Side-chain substitutions in a minibinder against a minor tail protein

The binder covers a long helical surface of the minor tail protein, where leucine, valine and alanine side chains are interspersed with glutamates and arginines. It is a 90-residue minibinder that lays two helices along this surface.

Target sequence, possibly one domain of the protein: MDFVEHLGYQYLSDLLTEIRQGQQRLEDRMADLTTEVANLREAVSGVSSRVDALVGPLADAVREAQEALQAERDAAEALRVSEDAEDVEQNAALQDAQDRLDAALAQASDAADQISVETARLNEVAKPAEEPTPEQPSEPTPDEPSGPGTEL

Starting binder: DSEEIAELIEEIEENLEIVDSNAASIQRDLDIIEAERASPDSGSEGSRARIRAAVENIIDNLIDVGSKFRGIISLLRRLMRAFERLQRRR

Predicted complex (target, then binder):
């Protein structure tokens, strides 16, 4: 091996090392971004579910409170033939409470719906970018059962 | 940046913790209403007054739930902008 061929091999070896190091730095940065995206998606994925899980019980609570107020109104109405203006004012106050319950629930429900919209938008933006990957099942072959027979 | 995103997520979780407390308070007021309607004193002026007070507490807690949910909407929109800035830098 003469001097010129040795220098050529040394140059090529150094260049390949630089390329490999650059690839490693890029892979490290992509892993960091992937981790940040995964953390964001995990934190966000539960928000809409937690909010939605609350709306049903809140609606049930409003329904039960409405039934109690309606029973009071029905009792006041049944007495009106023998009562004075005080029962009319009480019935109006009960109606106002029922209206305020409906309004409060409607506003909470509308806000919950908007939370679902914003969460879905965040999930769509945070999706990993689809790129053509080399078809390279690096560990299990596509036909090898990778363990669905392994229980969790 | 990443710190801003983490802070926004923490604020969302703090709002959800308050909403969980609101829901627990609403359940306690429902239990009061149920007990009064099943009581031998049902229909008395005192029992009706306690039911109305429980309903007022439910209304107040529901309004606060709505306020906290609107706070979460604002935080999610800020989170979207923070995430878009992060994507542009990377």
């Amino acid at each position: 091996m003469d001097f010129v061929e040795h220098l050529g091999y040394q140059y090529l070896s150094d260049l390949l090392t630089e390329i490999r190091q650059g690839q490693q730095r890029l892979e490290d940065r992509m892993a960091d971004l992937t981790t940040e995206v995964a953390n964001l998606r995990e934190a966000v994925s539960g928000v809409s579910s937690r909010v939605d899980a609350l709306v049903g019980p809140l609606a049930d609570a409003v329904r039960e409170a409405q039934e109690a107020l309606q029973a009071e109104r029905d009792a006041a109405e049944a007495l009106r033939v023998s009562e004075d203006a005080e029962d009319v004012e009480q019935n109006a106050a009960l109606q106002d409470a029922q209206d305020r319950l409906d309004a409060a629930l409607a506003q909470a429900s509308d806000a919950a719906d908007q939370i679902s919209v914003e969460t879905a938008r965040l999930n769509e933006v945070a999706k990993p970018a689809e790129e053509p990957t080399p078809e390279q099942p690096s560990e299990p072959t596509p036909d090898e059962p990778s363990g669905p027979g392994t229980e969790l | 940046d990443s710190e801003e995103i983490a802070e926004l997520i923490e604020e969302i979780e703090e709002n959800l913790e308050i909403v969980d407390s609101n829901a627990a308070s609403i359940q306690r007021d429902l239990d009061i209403i149920e007990a009064e309607r099943a009581s031998p004193d049902s229909g008395s002026e005192g029992s009706r007054a306690r039911i109305r007070a429980a309903v007022e507490n439910i209304i107040d807690n529901l309004i606060d739930v709505g306020s906290k949910f609107r706070g979460i909407i604002s935080l999610l929109r800020r989170l979207m902008r923070a995430f878009e800035r992060l994507q542009r830098r990377r």

All structures and binding outcomes here come from computation, and none has been measured. Each mutant is compared with the template, the best design up to that point.

R37I, I63M and L79F together are expected to hurt greatly. In the template, binder Arg37 rests on target Ala68, Ile63 grazes Ala104, and Leu79 sits against Leu40 and Leu122. The mutant cannot be placed reliably, so there are no new contacts to explain the loss.

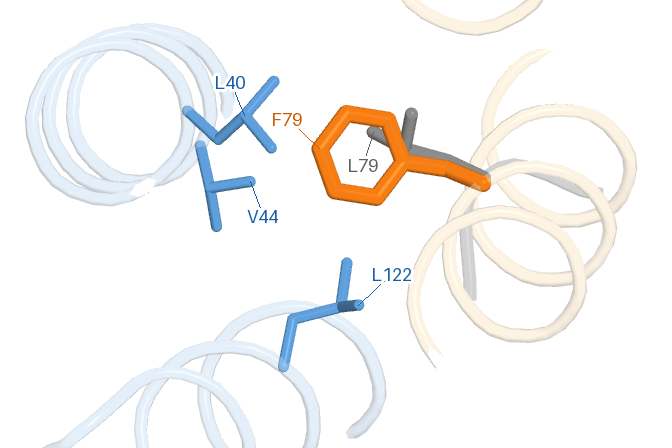
L79F near target Leu40, Val44 and Leu122, with the old side chain gray, the new one orange and target residues blue. In every panel, a dashed line is a polar contact in that particular model; a bond that most other predictions lack is treated as absent in the text.

For F69I with R77Q, the predicted effect is strongly negative, again without a dependable binding mode. Binder Phe69 had filled a patch of target Val51, Ala108, Ala111, Ala112 and Ile115, while Arg77 formed a salt bridge with Glu118. Losing the ring, the charge or both could be responsible.

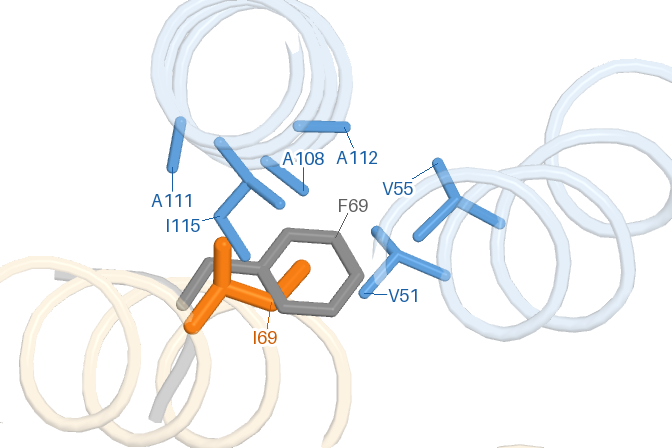
F69I among target Val51, Ala108, Ala111, Ala112 and Ile115.

The pair R52H and F83V is predicted to be neutral. Binder His52 keeps the arginine's contact with target Leu94. Val83 retains Leu40 but gives up Val37, Val125 and Ala126, a loss perhaps offset as binder Glu34 moves away from the like-charged Glu64.

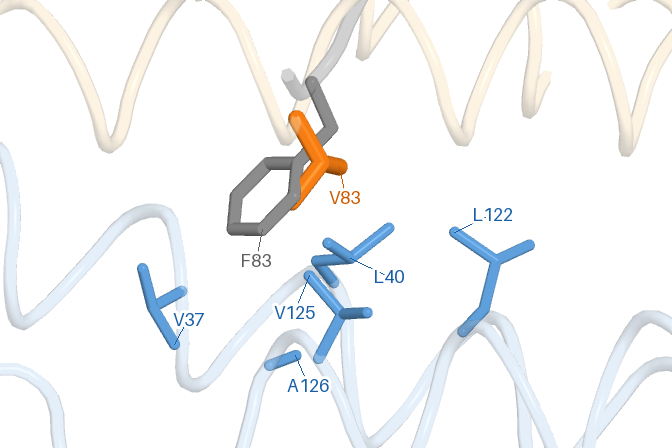
F83V beside target Val37, Leu40, Val125 and Ala126.

L30V plus F69Y is expected to enhance affinity, and this mutant becomes the template. Binder Val30 still meets target Ala61 and Glu64, and Tyr69 covers the same patch as the phenylalanine. Elsewhere, binder Ala23 replaces Val19 against Leu54, Ile33 reaches Ala65, and Arg52 gains a salt bridge to Glu72. The helices may seat better, though neither substitution can be credited alone.

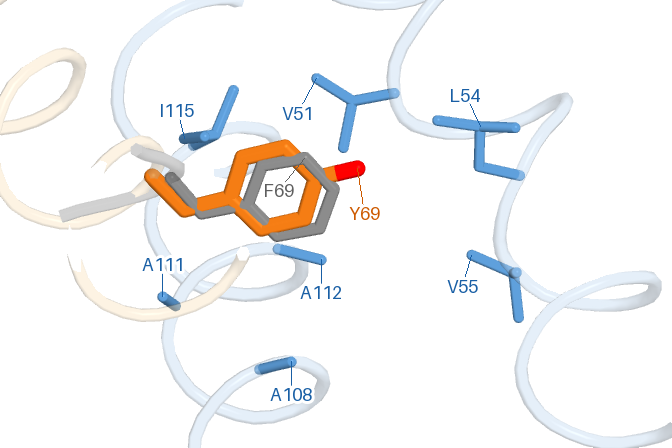
F69Y among target Val51, Ala108, Ala111, Ala112 and Ile115.

A mutant carrying L16N, I26M and L86F is predicted to bind more weakly. Binder Asn16 stays against target Arg50 but loses Val47, plausibly because it is short and polar. Met26 makes fuller contact with Leu58 and Ala61, and Phe86 with Leu33 and Glu36, without rescuing the combination.

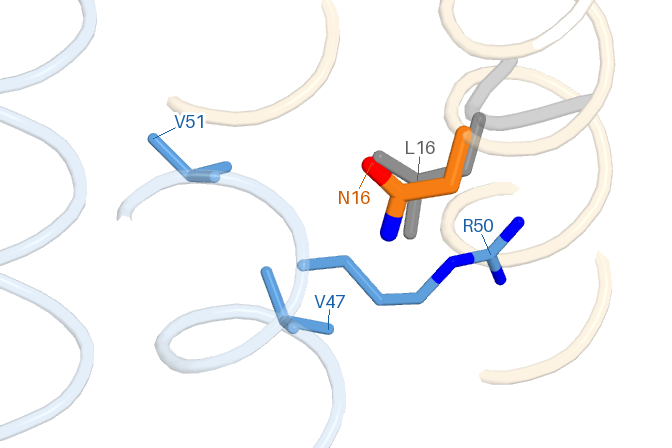
L16N near target Val47, Arg50 and Val51.

Combining I9L, L16Q and F83L is expected to make little difference. Binder Gln16, longer than asparagine, keeps target Val47 and Arg50 and hydrogen bonds to the Val47 backbone. Leu9 holds Ala43 but loses Leu40, while Leu83 gives up only Val37. A new salt bridge from binder Glu13 to Arg50 may balance these losses.

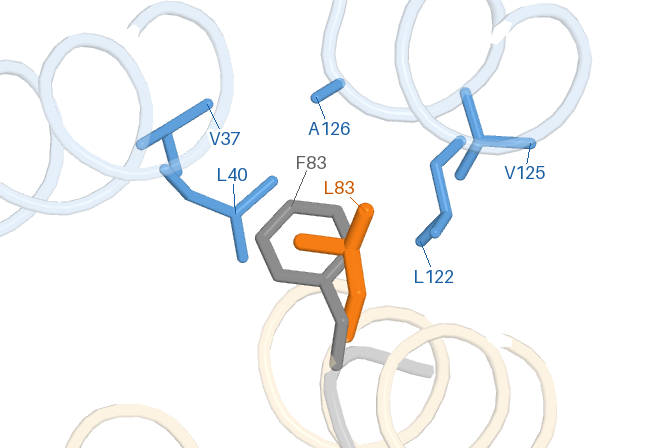
F83L beside target Val37, Leu40, Val125 and Ala126.

With E56Y and R70E, the predicted effect is neutral. Binder Tyr56 forfeits the salt bridge to target Arg100 and only skims that area. Glu70 hydrogen bonds to Gln107, which the arginine scarcely reached, so one polar interaction may be standing in for another.

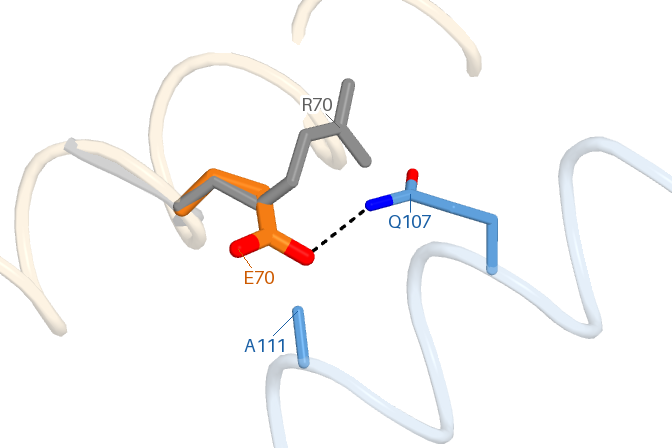
R70E near target Gln107 and Ala111.

I9L, F83L and Q87L are predicted to be beneficial together, and all three enter the template. Binder Leu9 and Leu83 behave as before, and Glu13 again pairs with target Arg50. Leu87 now lies against Val125, which the glutamine hardly touched. The earlier neutral mutant shared I9L and F83L, so the advantage probably comes from this hydrophobic contact, from keeping Leu16, or from both.

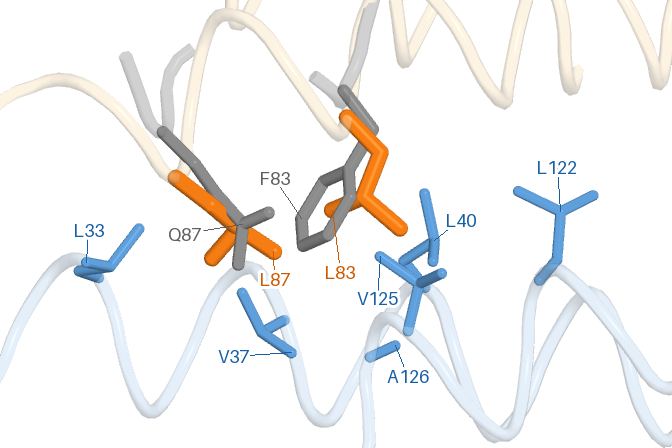
F83L and Q87L near target Leu33, Val37, Leu40, Val125 and Ala126.

Adding I26A, R37K and L76F is expected to reduce affinity sharply. Binder Lys37 loses the template arginine's salt bridge to target Glu67 and its contact with Ala68, while Ala26 remains marginal. Phe76 keeps Ile115, Glu118, Thr119 and Leu122 and adds Val44 and Val47. The ring may crowd this site, or the lost arginine may dominate.

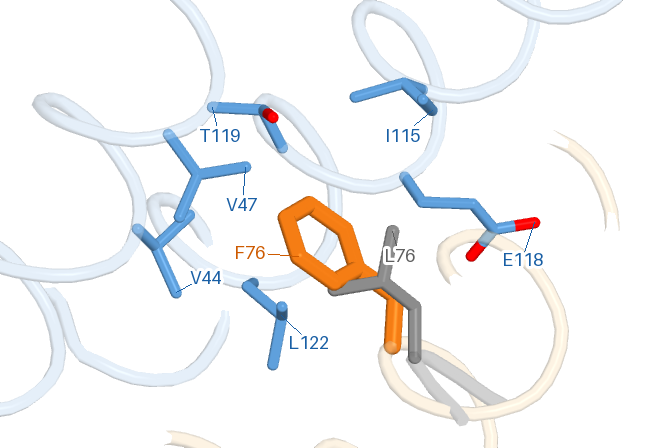
L76F among target Val44, Val47, Ile115, Glu118, Thr119 and Leu122.

E17H with R52N is predicted to be highly deleterious. Binder Glu17 only brushed target Arg50, and the histidine finds no lasting partner. Asn52 loses both the Glu72 salt bridge and Leu94. The binder shifts, moving its first helix along the target and breaking the pairing of Glu13 with Arg50. Since histidine at 52 kept Leu94 in a neutral mutant, reach may matter here as well as charge.

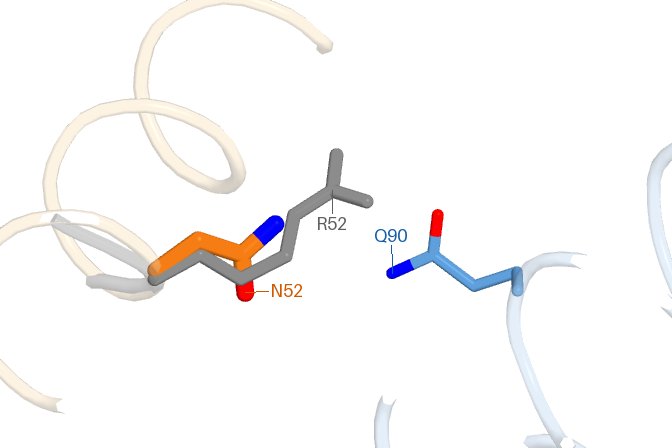
R52N near target Gln90, with the old binder overlaid on the new pose.

The V65T, I72R and L79F mutant is predicted to bind far more weakly, with no trustworthy placement. Binder Val65 lay just within reach of target Leu58 and Ala108, and Ile72 rested on Ile115, where a charge would probably be costly. L79F recurs from another mutant that could not be placed, making it suspect, although it is never tested alone.

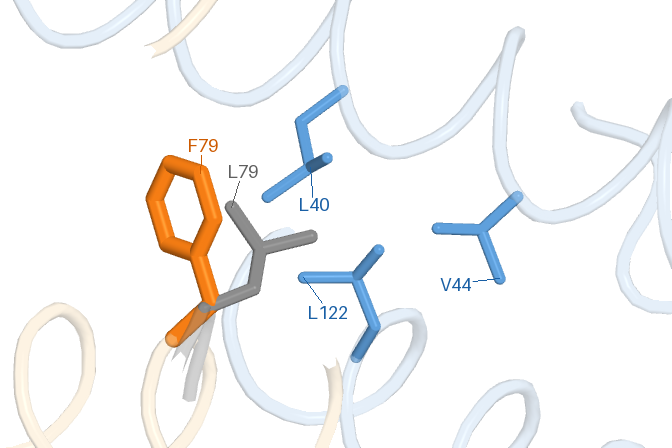
L79F near target Leu40, Val44 and Leu122.

I73P, L83A and R90S are expected to hurt badly. Binder Pro73 keeps target Gln114 and Ile115 but loses Ala111, and proline tends to disrupt helices. Ala83 barely reaches Leu40 and Val125. Ser90 picks up Leu33, apparently little compensation for the thinner packing along the second helix.

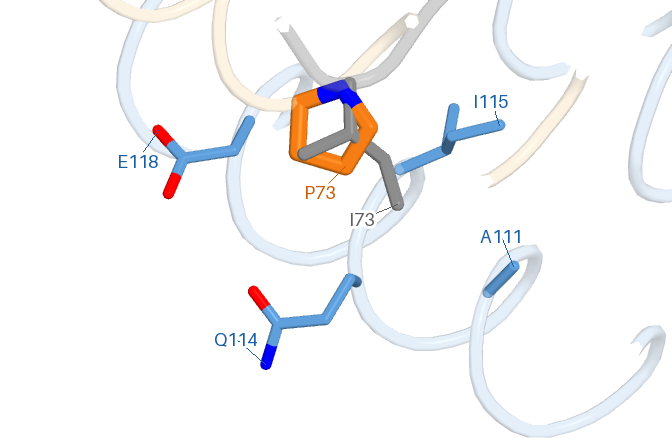
I73P beside target Ala111, Gln114, Ile115 and Glu118.

For E56D, L83Q and R90L, the predicted effect is very negative. Binder Asp56 preserves the salt bridge to target Arg100, and Leu90 gains Met30 and Leu33. Gln83 keeps the leucine's neighbors and hydrogen bonds to the Leu122 backbone. The contacts do not explain so large a drop, though burying an amide among hydrophobic residues may contribute.

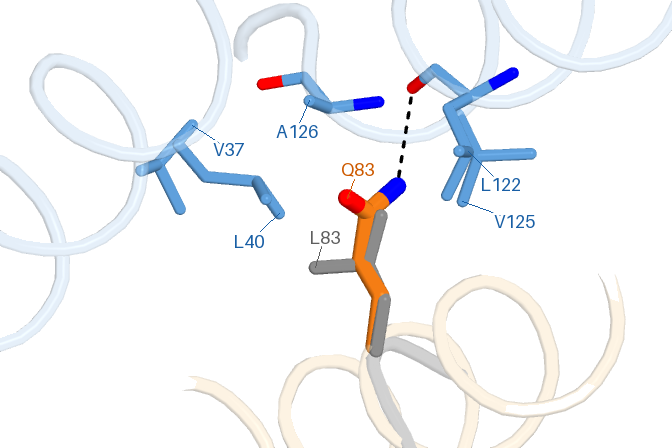
L83Q among target Val37, Leu40, Leu122, Val125 and Ala126.

L83Q paired with R90E is expected to reduce affinity. Binder Gln83 still touches target Leu40, Val125 and Ala126, and the Glu90 backbone hydrogen bonds to Arg29. This again suggests that position 83 prefers a nonpolar side chain, but every polar trial there also changes Arg90.

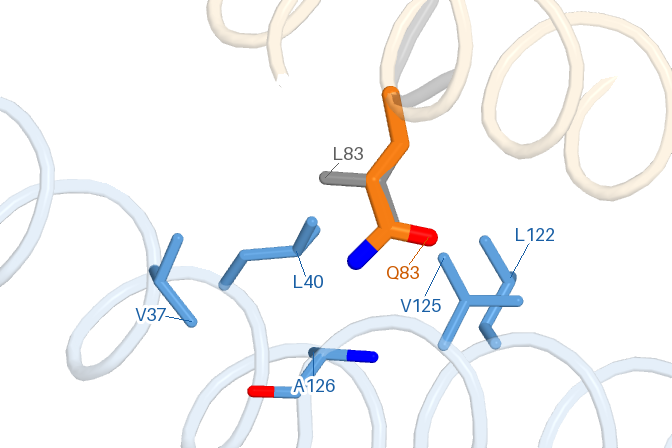
L83Q among target Val37, Leu40, Leu122, Val125 and Ala126.

S2K and I59Y give a mutant predicted to bind more weakly. Binder Lys2 touches target Glu36 as the serine did, without forming a salt bridge. Tyr59 keeps Arg100 but trades Ala97 and Leu101 for Ala104, suggesting that the ring fits this niche less well than isoleucine.

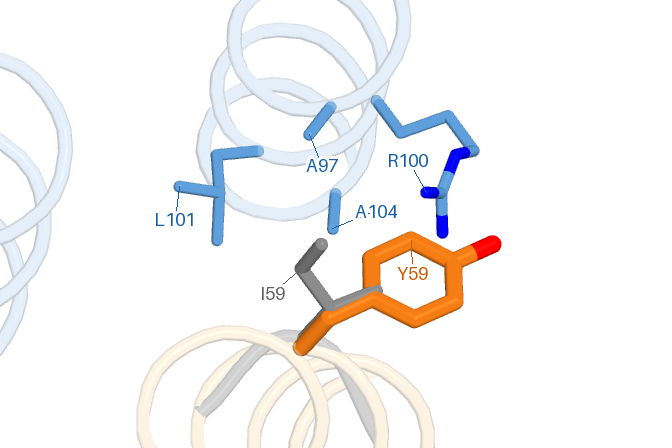
I59Y near target Ala97, Arg100, Leu101 and Ala104.

R48N with L83F is predicted to be neutral. Binder Asn48 still touches target Glu72 but loses the salt bridge, while Phe83 regains Val37. The changes may cancel, or both positions may simply be tolerant.

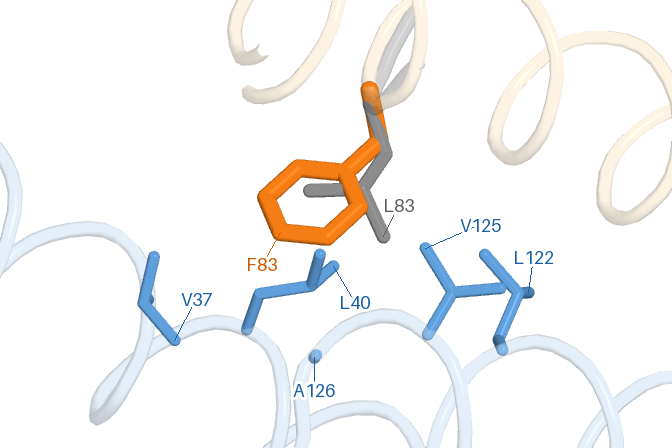
L83F beside target Val37, Leu40, Val125 and Ala126.

The best design carries I9L, L30V, F69Y, F83L and Q87L. It has a confidently modelled interface and is predicted to bind far more tightly than the starting binder.

Final binder: DSEEIAELLEEIEENLEIVDSNAASIQRDVDIIEAERASPDSGSEGSRARIRAAVENIIDNLIDVGSKYRGIISLLRRLMRALERLLRRR

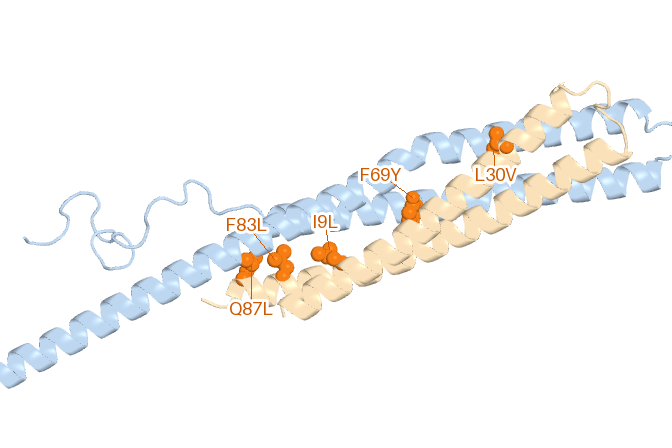
The final complex, with the target pale blue, the binder pale orange and side chains that differ from the start as orange spheres.

The predictions favor a continuous hydrophobic stripe along the binder's second helix: Ile59 against target Ala97 and Leu101, an aromatic at 69 over the alanine-rich patch, Ile72 and Ile73 on Ile115, and Leu76, Leu79 and Met80 around Leu122. Position 83 accepts leucine, phenylalanine or valine near Leu40, and Leu87 extends the stripe over Val125. On the first helix, they favor a side chain at 16 that reaches Val47, and valine at 30 alongside Tyr69.

They also favor keeping binder Arg37, Arg52 and Arg77 opposite target Glu67, Glu72 and Glu118, with Glu13 and Asp20 facing Arg50. The salt bridges from positions 48 and 56 appear more dispensable. Because substitutions always come in groups, the warnings are inferences: avoid rings at 59, 76 and 79, a charge at 72, proline at 73, asparagine at 16 or 52, and alanine or glutamine at 83.